The target was a bacterial BrnT family toxin.

Target sequence: MLTWDEPKRRSNLKDHGLDFIGCERVFDGPVITQEDDRLAYGEQRINLIGLLAGQVVHMTYTERGDGLHVISLRKATRYETKHYFSQVER

Starting minibinder: MLKKLLKKLKKILKKFMKKPKISLKKILKELRKEAKKDPDVEEVRVVRIKDKKGNVRIGAAIRRKNSNIWVAVFVDKVKESDIEKQ

In silico complex, binder last:
């Protein structure tokens, strides 16, 4: 189940123009993920790159129980976009 | 090559989604069998993402040798009650 902190949803929307609401649709297409070895605040963070509404996005989340806790969502950089397609060969 | 593998893994997932009870263990066995045909694949997993309504996306994730990157694909949602316990 996808969860998030509501204040972080609002700040993410303000700062990046992307809403956490509806972000689970990123799993409609291929995703790539990588564990973030920089353990901040005692939680394992996972970086995801995928497609959302025709745009390549970068999402950061943690795993909590059976669910994913979304931390941030932003547009992928040009480098991250190239990396995504190199991995999924679309 | 990876695109073809992902298509085959997705086909395997779709086959199991049609069954009245879905066995994640049997899915993983079939995914591993298919993934072994690709010498660059180090590991394959079955992944699950549950939504707020109790529906579950089931996916296949692969990792290549000498990589910490996972590539995953998912199929249509199923009810959690349709999935056999592990």
């Amino acid at each position: 189940m996808l969860t998030w902190d509501e204040p972080k949803r609002r700040s993410n929307l303000k700062d990046h123009g992307l809403d956490f609401i509806g972000c689970e649709r990123v799993f409609d297409g291929p995703v790539i993920t990588q564990e973030d070895d920089r353990l901040a605040y005692g939680e394992q963070r996972i970086n995801l790159i995928g497609l959302l509404a025709g745009q390549v996005v970068h999402m950061t989340y943690t795993e909590r129980g059976d669910g994913l806790h979304v931390i941030s969502l932003r547009k992928a950089t040009r480098y991250e976009t190239k990396h995504y397609f190199s991995q999924v060969e679309r | 090559m990876l695109k073809k593998l992902l298509k085959k893994l997705k086909k395997i997932l779709k086959k199991f989604m049609k069954k009245p009870k879905i066995s994640l263990k049997k899915i993983l066995k079939e995914l591993r069998k298919e993934a072994k045909k690709d010498p660059d694949v180090e590991e394959v997993r079955v992944v699950r993402i549950k939504d707020k309504k109790g529906n579950v996306r089931i996916g296949a994730a692969i990792r290549r040798k000498n990589s910490n990157i996972w590539v995953a694909v998912f199929v249509d949602k199923v009810k959690e009650s349709d999935i056999e316990k592990q």

All structures and binding outcomes here were computed, not measured.

## Design 1: K50Y/W70F/K77Y

With the starting minibinder as the template, K50Y/W70F/K77Y made the modelled interaction much weaker. Binder K50, in strand 1, had formed a salt bridge with target D66 and a backbone hydrogen bond with target M1, while the binder's loop residue K77 had paired with target E24. The uncharged tyrosines only grazed these partners. In strand 3, F70 kept the backbone bond to target T33. The lost polar contacts may have contributed, but no single change could be blamed.

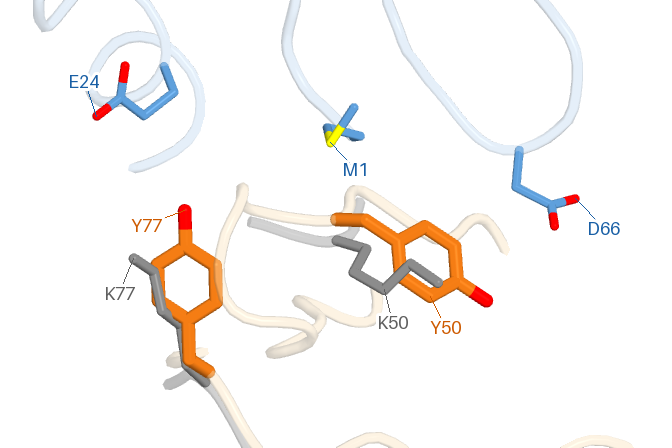
K50Y and K77Y near target M1, E24 and D66, with old side chains in gray, new ones in orange and target residues in blue. The close-ups each come from a single predicted structure, whose polar contacts are dashed; only those that persist from model to model count as bonds in the text.

## Design 2: K52Y/I69N/W70S

K52Y/I69N/W70S came out far behind the template in the prediction. The binder's loop residue K52 had rested against target M1, which tyrosine hardly reached. N69 gained a hydrogen bond to target H83 and closer contact with target I32, although binder V71 lost its own packing there. S70 preserved the backbone bond to target T33. Any benefit from the new hydrogen bond was apparently outweighed, perhaps by lost packing or removal of the large tryptophan.

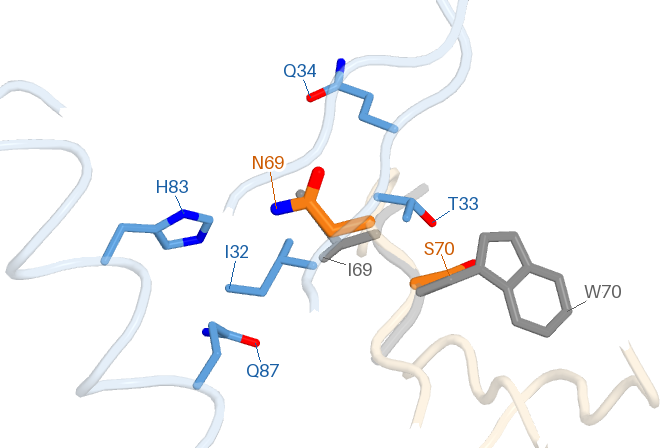
I69N and W70S beside target I32, T33, Q34, H83 and Q87.

## Design 3: L2M/K3I/F74D

Predicted affinity was much lower with L2M/K3I/F74D, and the binder could not be placed reliably. In the template's helix 1, L2 had skimmed target Q87 and K3 had leaned on target E89. F74, in strand 3, had packed against target F27. Replacing that ring with a carboxylate, near both a hydrophobic partner and the target's acidic D28, was a plausible cause, though the helix changes were not tested separately.

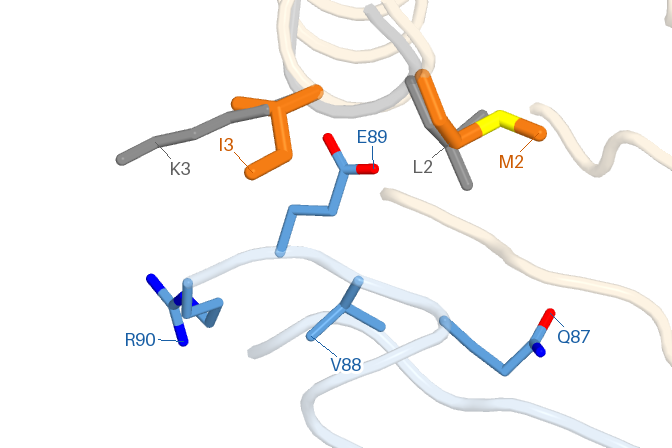
K3I and L2M, with the variant laid onto the template's pose, near target Q87, V88, E89 and R90.

## Design 4: R57Y/A72I

The modelled interface deteriorated sharply with R57Y/A72I, leaving no dependable binding geometry. Binder R57, in strand 2, had formed salt bridges with target E24 and D28 while lying against target F27. Tyrosine could offer packing but no positive charge. A72 had bonded through its backbone to target V31, and isoleucine added branched bulk at this strand 3 position. Either change could have been responsible.

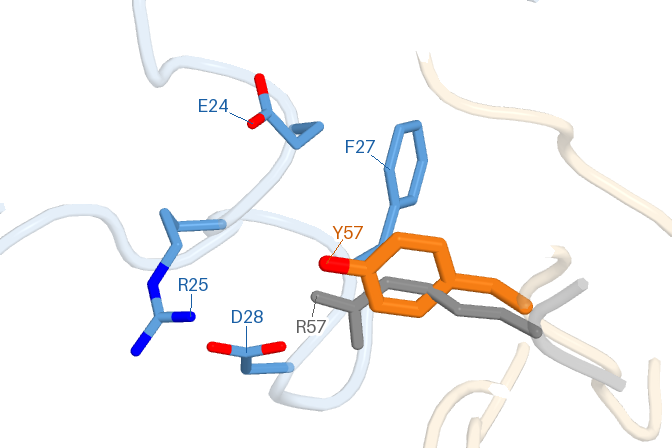
R57Y among target E24, R25, F27 and D28.

## Design 5: D51L/F74V

D51L/F74V had a strongly negative predicted effect, and the binder's placement became uncertain. Binder D51, in strand 1, had only brushed target M1, whereas F74 had sat against target F27. Valine kept the position hydrophobic but lacked the ring's reach and flat face. This suggested that hydrophobicity alone was insufficient there, although a cost from D51L could not be excluded.

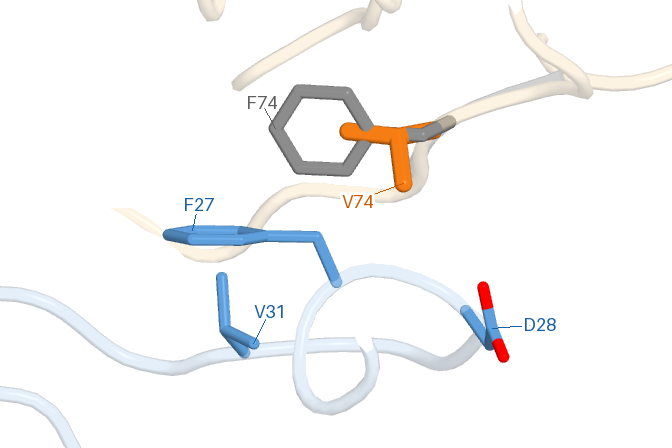
F74V next to target F27, D28 and V31.

## Design 6: R57N/F74W

With R57N/F74W, the modelled interaction became far weaker and no trustworthy complex emerged. Both original binder residues had contacted target F27. Asparagine, short and neutral, could not reproduce the arginine's salt bridges to target E24 and D28. Tryptophan kept an aromatic face at position 74, but whether its extra bulk did harm could not be separated from the loss of R57.

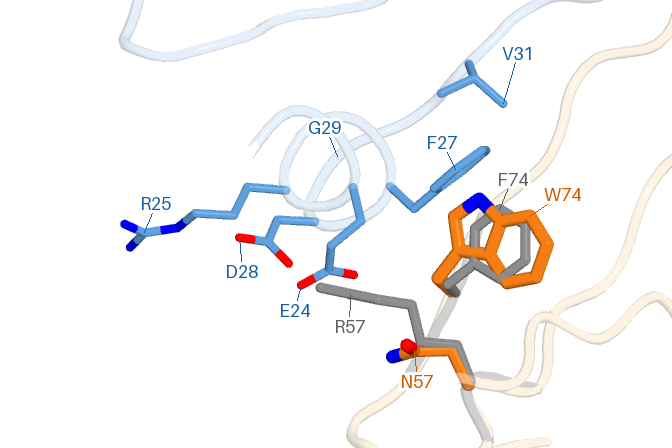
R57N and F74W, with the variant laid onto the template's pose, around target E24, F27, D28 and V31.

## Design 7: I49Y/W70N

I49Y/W70N lowered predicted affinity. In strand 1, Y49 retained the isoleucine's contact with target F27 and also reached target L68, while N70 kept the backbone bond to target T33. Target D66 switched its salt bridge from binder K50 to R48 and gained a backbone bond with K50. These contacts did not explain the decline.

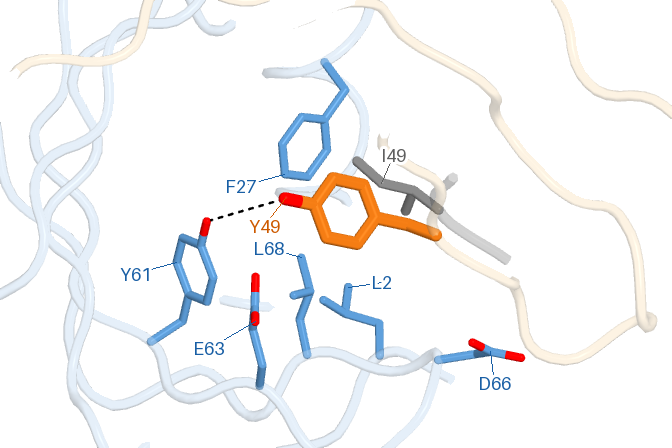
I49Y surrounded by target L2, F27, Y61, E63, D66 and L68.

## Design 8: D51Q/R57V

The prediction put D51Q/R57V far behind the template, without a credible bound arrangement. Binder D51 had made little contact with the target, so R57V seemed the likelier cause. A short hydrocarbon side chain had neither the length nor the charge to engage target E24 and D28, consistent with the results for tyrosine and asparagine at this position.

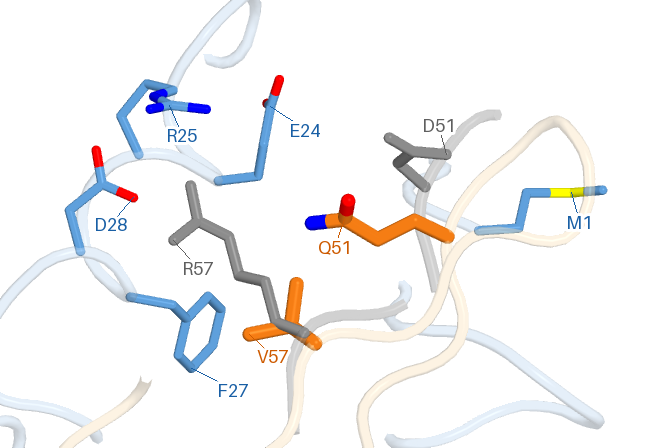
R57V and D51Q with target M1, E24, R25, F27 and D28.

## Design 9: L2K/K26D/R48K

L2K/K26D/R48K came out ahead in the prediction and became the template. None of the new side chains, in helix 1, helix 2 and strand 1 respectively, held a consistent target contact, and of the old ones only L2 had grazed target Q87. Elsewhere, binder L6 settled against target V88 and binder R64 against target R90, so the benefit may have been indirect. The salt bridge from binder K50 to target D66 disappeared, suggesting that it was dispensable.

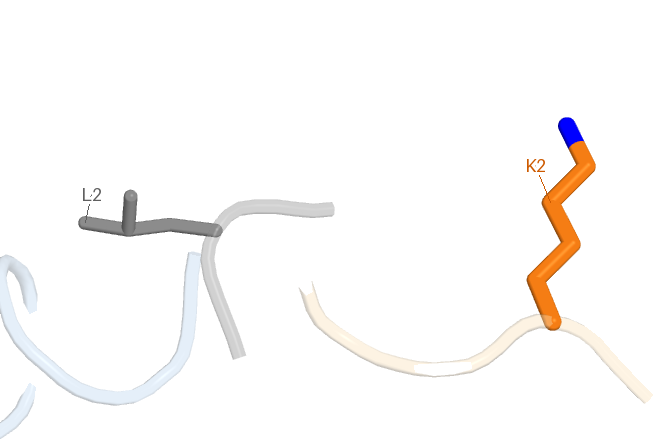
L2K, with the old binder laid onto the new pose and no target residue close enough to draw.

## Design 10: K2M/A72K

The modelled interface improved with K2M/A72K, and both changes were carried into the template. Binder K72 kept the backbone bond to target V31, and added packing against target V31 and T33 and a hydrogen bond to T33. Lysine's long hydrocarbon stem and polar tip seemed well suited to this mixed surface.

In helix 1, M2 lay against target V88 and made a backbone bond with target R90. Binder R64 exchanged its packing against R90 for a hydrogen bond to that residue's backbone, while binder L6 and V71 loosened from target V88 and I32, respectively. Both changes added contacts, so neither could take sole credit.

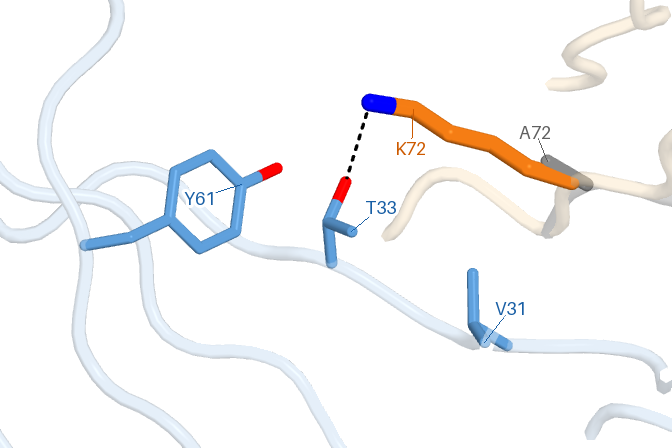
A72K beside target V31, T33 and Y61.

## Design 11: K50A/N68S

K50A/N68S left predicted affinity about the same, and design 10 remained the template. Like the lysine, binder A50 made backbone bonds with target M1 and D66 and rested against D66, which implied that this position worked mainly through its backbone. In the loop before strand 3, S68 made a hydrogen bond to target Q34 in place of the asparagine's packing, apparently an even exchange.

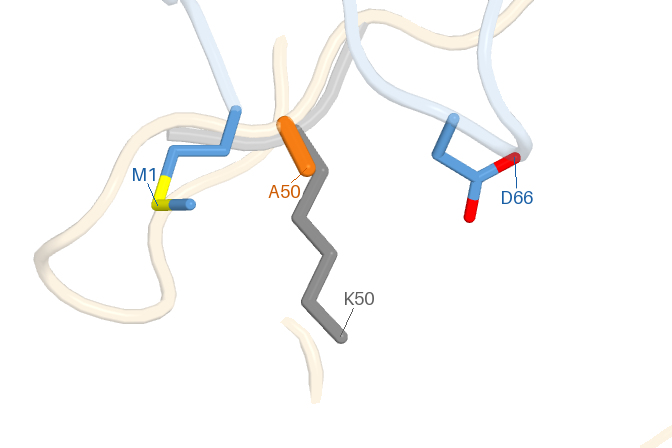
K50A with target M1 and D66.

## Design 12: N68S/F74Y

N68S/F74Y finished roughly level with the template in the prediction and was not kept. Binder S68 again hydrogen-bonded to target Q34, and Y74 met target F27 as phenylalanine had. Alongside the aspartate and valine designs, this suggested that a six-membered aromatic ring suited the site, with an added hydroxyl tolerated.

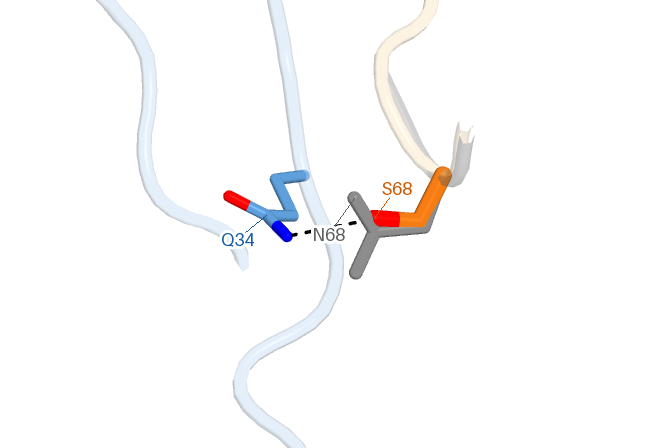
N68S next to target Q34.

## Design 13: M2D/K48L

The predicted effect of M2D/K48L was about neutral, so the template stood. Binder D2 gave up the methionine's contact with target V88 and its backbone bond to target R90, and binder R64 also lost its bond to R90. L48 could not form the salt bridge to target D66 that K48 made in this template. The backbone bond to target M1 moved from binder K50 to K52, with binder D51 now touching that methionine. The lost contacts were presumably minor or offset by this rearrangement.

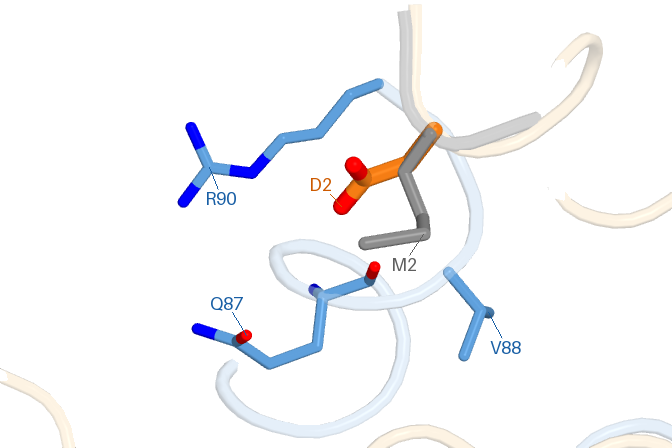
M2D near target Q87, V88 and R90.

## Design 14: K3R/R32K/K50A

The modelled interaction held steady with K3R/R32K/K50A, and none of the changes was adopted. Binder R3 stayed at the fringe of target V88 and E89, and position 32, in helix 2, had no lasting target contact before or after. Both swaps preserved positive charge. A50 again kept the backbone bonds to target M1 and D66, further evidence that the lysine side chain was unnecessary.

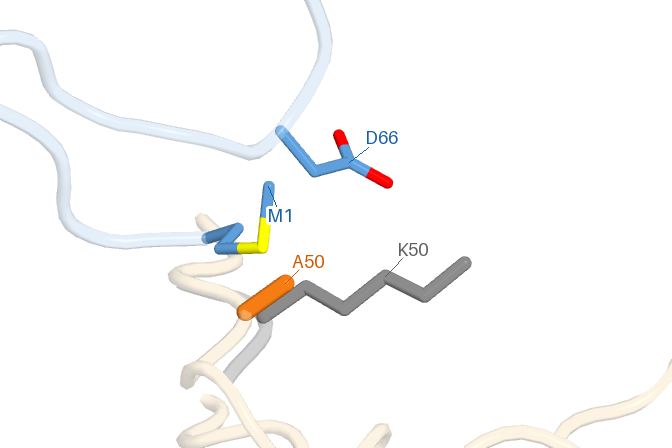
K50A alongside target M1 and D66.

## Design 15: M2L/R57Y/K72G

Predicted affinity was far lower for M2L/R57Y/K72G, whose position on the target was unresolved. In the template, binder R57 had paired with target D28 and both packed against target F27 and bonded to its backbone. Tyrosine removed that charge, while glycine removed the side chain covering target V31 and T33 and may have loosened strand 3. Both seemed likelier causes than M2L near target V88, since design 13 had tolerated a more drastic replacement there.

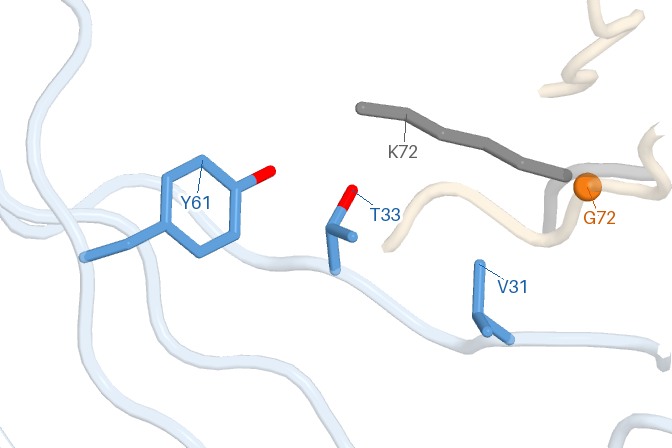
K72G beside target V31, T33 and Y61.

## Design 16: M2D/K72L

M2D/K72L fell behind the template in the prediction. Binder L72 kept the backbone bond and packing with target V31 but lost the packing and hydrogen bond with target T33. D2 scarcely reached target R90, which lost its bond to binder R64 and gained one to the backbone of the binder's own M1. Because M2D had been tolerated alongside K48L, the result pointed toward K72L and the lost T33 contacts.

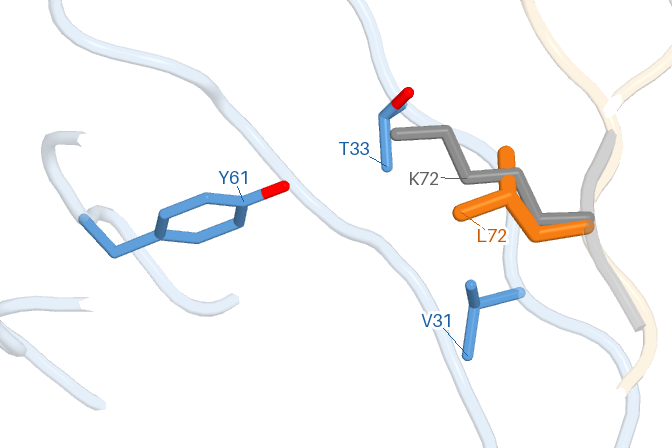
K72L near target V31, T33 and Y61.

## Design 17: W70L/V71S

With W70L/V71S, the modelled interface deteriorated greatly. In strand 3, L70 retained the backbone bond to target T33, and S71, like valine, only skirted target V31, I32 and Q87. Farther away, binder M2 lost its packing with target V88 and binder R64 its bond to target R90. Design 13 had tolerated those losses, so the contacts did not explain the drop. Tryptophan and the strand-favoring valine may have supported the binder's own structure.

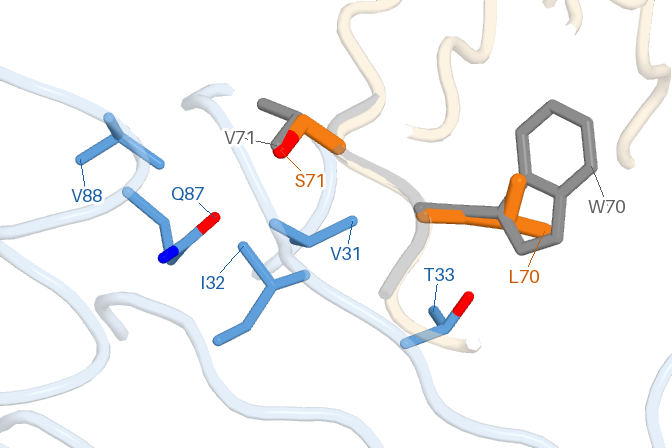
W70L and V71S with target V31, I32, T33, Q87 and V88.

## Design 18: L6Y/I49V

L6Y/I49V made little difference to predicted affinity and was not carried forward. The smaller V49 still reached target F27 and L68, so a compact aliphatic side chain appeared sufficient for this hydrophobic patch. Y6, in helix 1, remained marginal near target V88. The contacts of binder M2 with target V88 and binder R64 with target R90 vanished again, without evident cost.

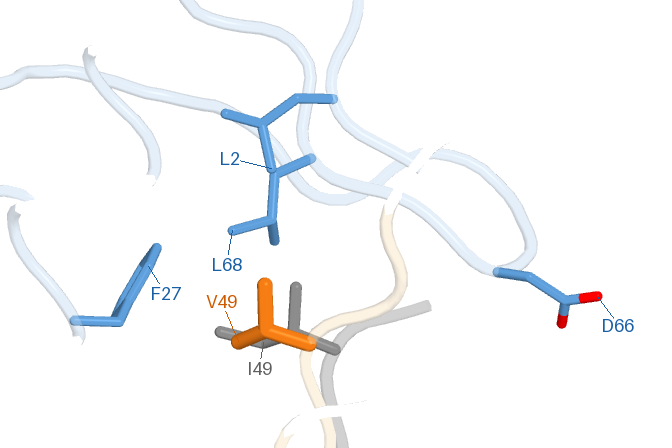
I49V among target L2, F27, D66 and L68.

## Design 19: K50A/K72F/F74P

The predicted effect of K50A/K72F/F74P was strongly negative, with no reliable placement of the binder. K50A had already been tolerated, which directed suspicion to strand 3. F72 lacked the lysine's polar tip for bonding to target T33. P74 removed the ring that met target F27, and proline's constrained backbone could also have distorted the strand.

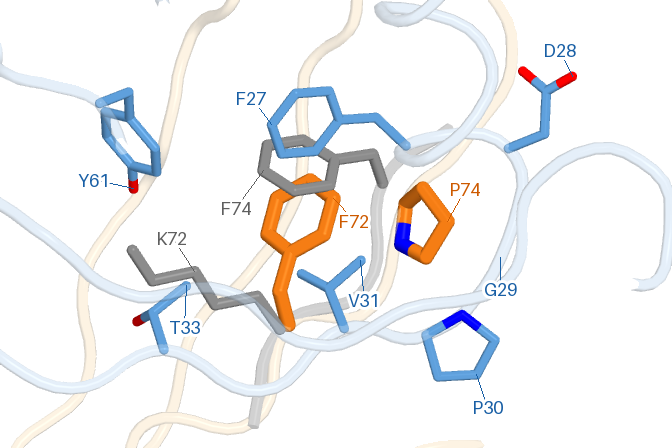
K72F and F74P along target F27, P30, V31, T33 and Y61.

## The final design

Design 10 was the best overall and came out far ahead of the start in the prediction, with a confidently modelled interface. Its net changes were L2M/K26D/R48K/A72K.

Final sequence: MMKKLLKKLKKILKKFMKKPKISLKDILKELRKEAKKDPDVEEVRVVKIKDKKGNVRIGAAIRRKNSNIWVKVFVDKVKESDIEKQ

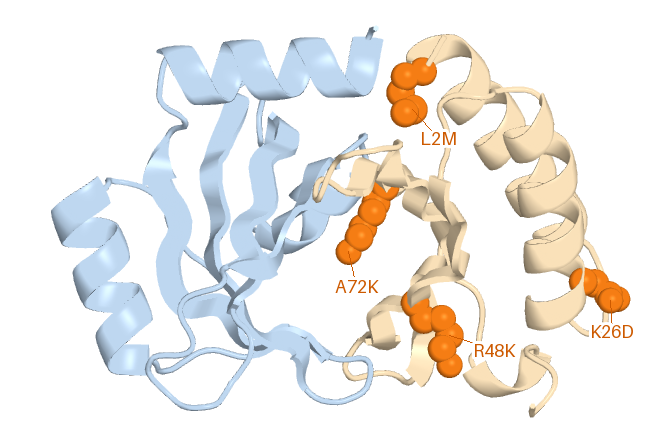
The whole final complex, with the target in pale blue, the binder in pale orange and side chains that differ from the start as orange spheres.

The predictions favored a binder whose strand 3 paired, through the backbone at positions 70 and 72, with target T33 and V31. A long side chain with a polar tip, lysine, fared best at 72. On either side, binder I69 covered target I32, Q34, H83 and Q87, and binder V73 met target P30. Around target F27, the favored binder residues were isoleucine or valine at 49, phenylalanine or tyrosine at 74, and arginine at 57. Binder R57 and K77 matched the negative charges of target D28 and E24.

Binder position 50 contributed backbone bonds and accepted alanine, while positions 2, 3, 6, 32, 48 and 68 also tolerated some substitution. The predictions argued against replacing R57, removing the ring at 74, putting glycine or a purely hydrophobic side chain in place of K72, or exchanging W70, even when its backbone bond survived. Because every design combined changes, these preferences for individual positions remained inferences.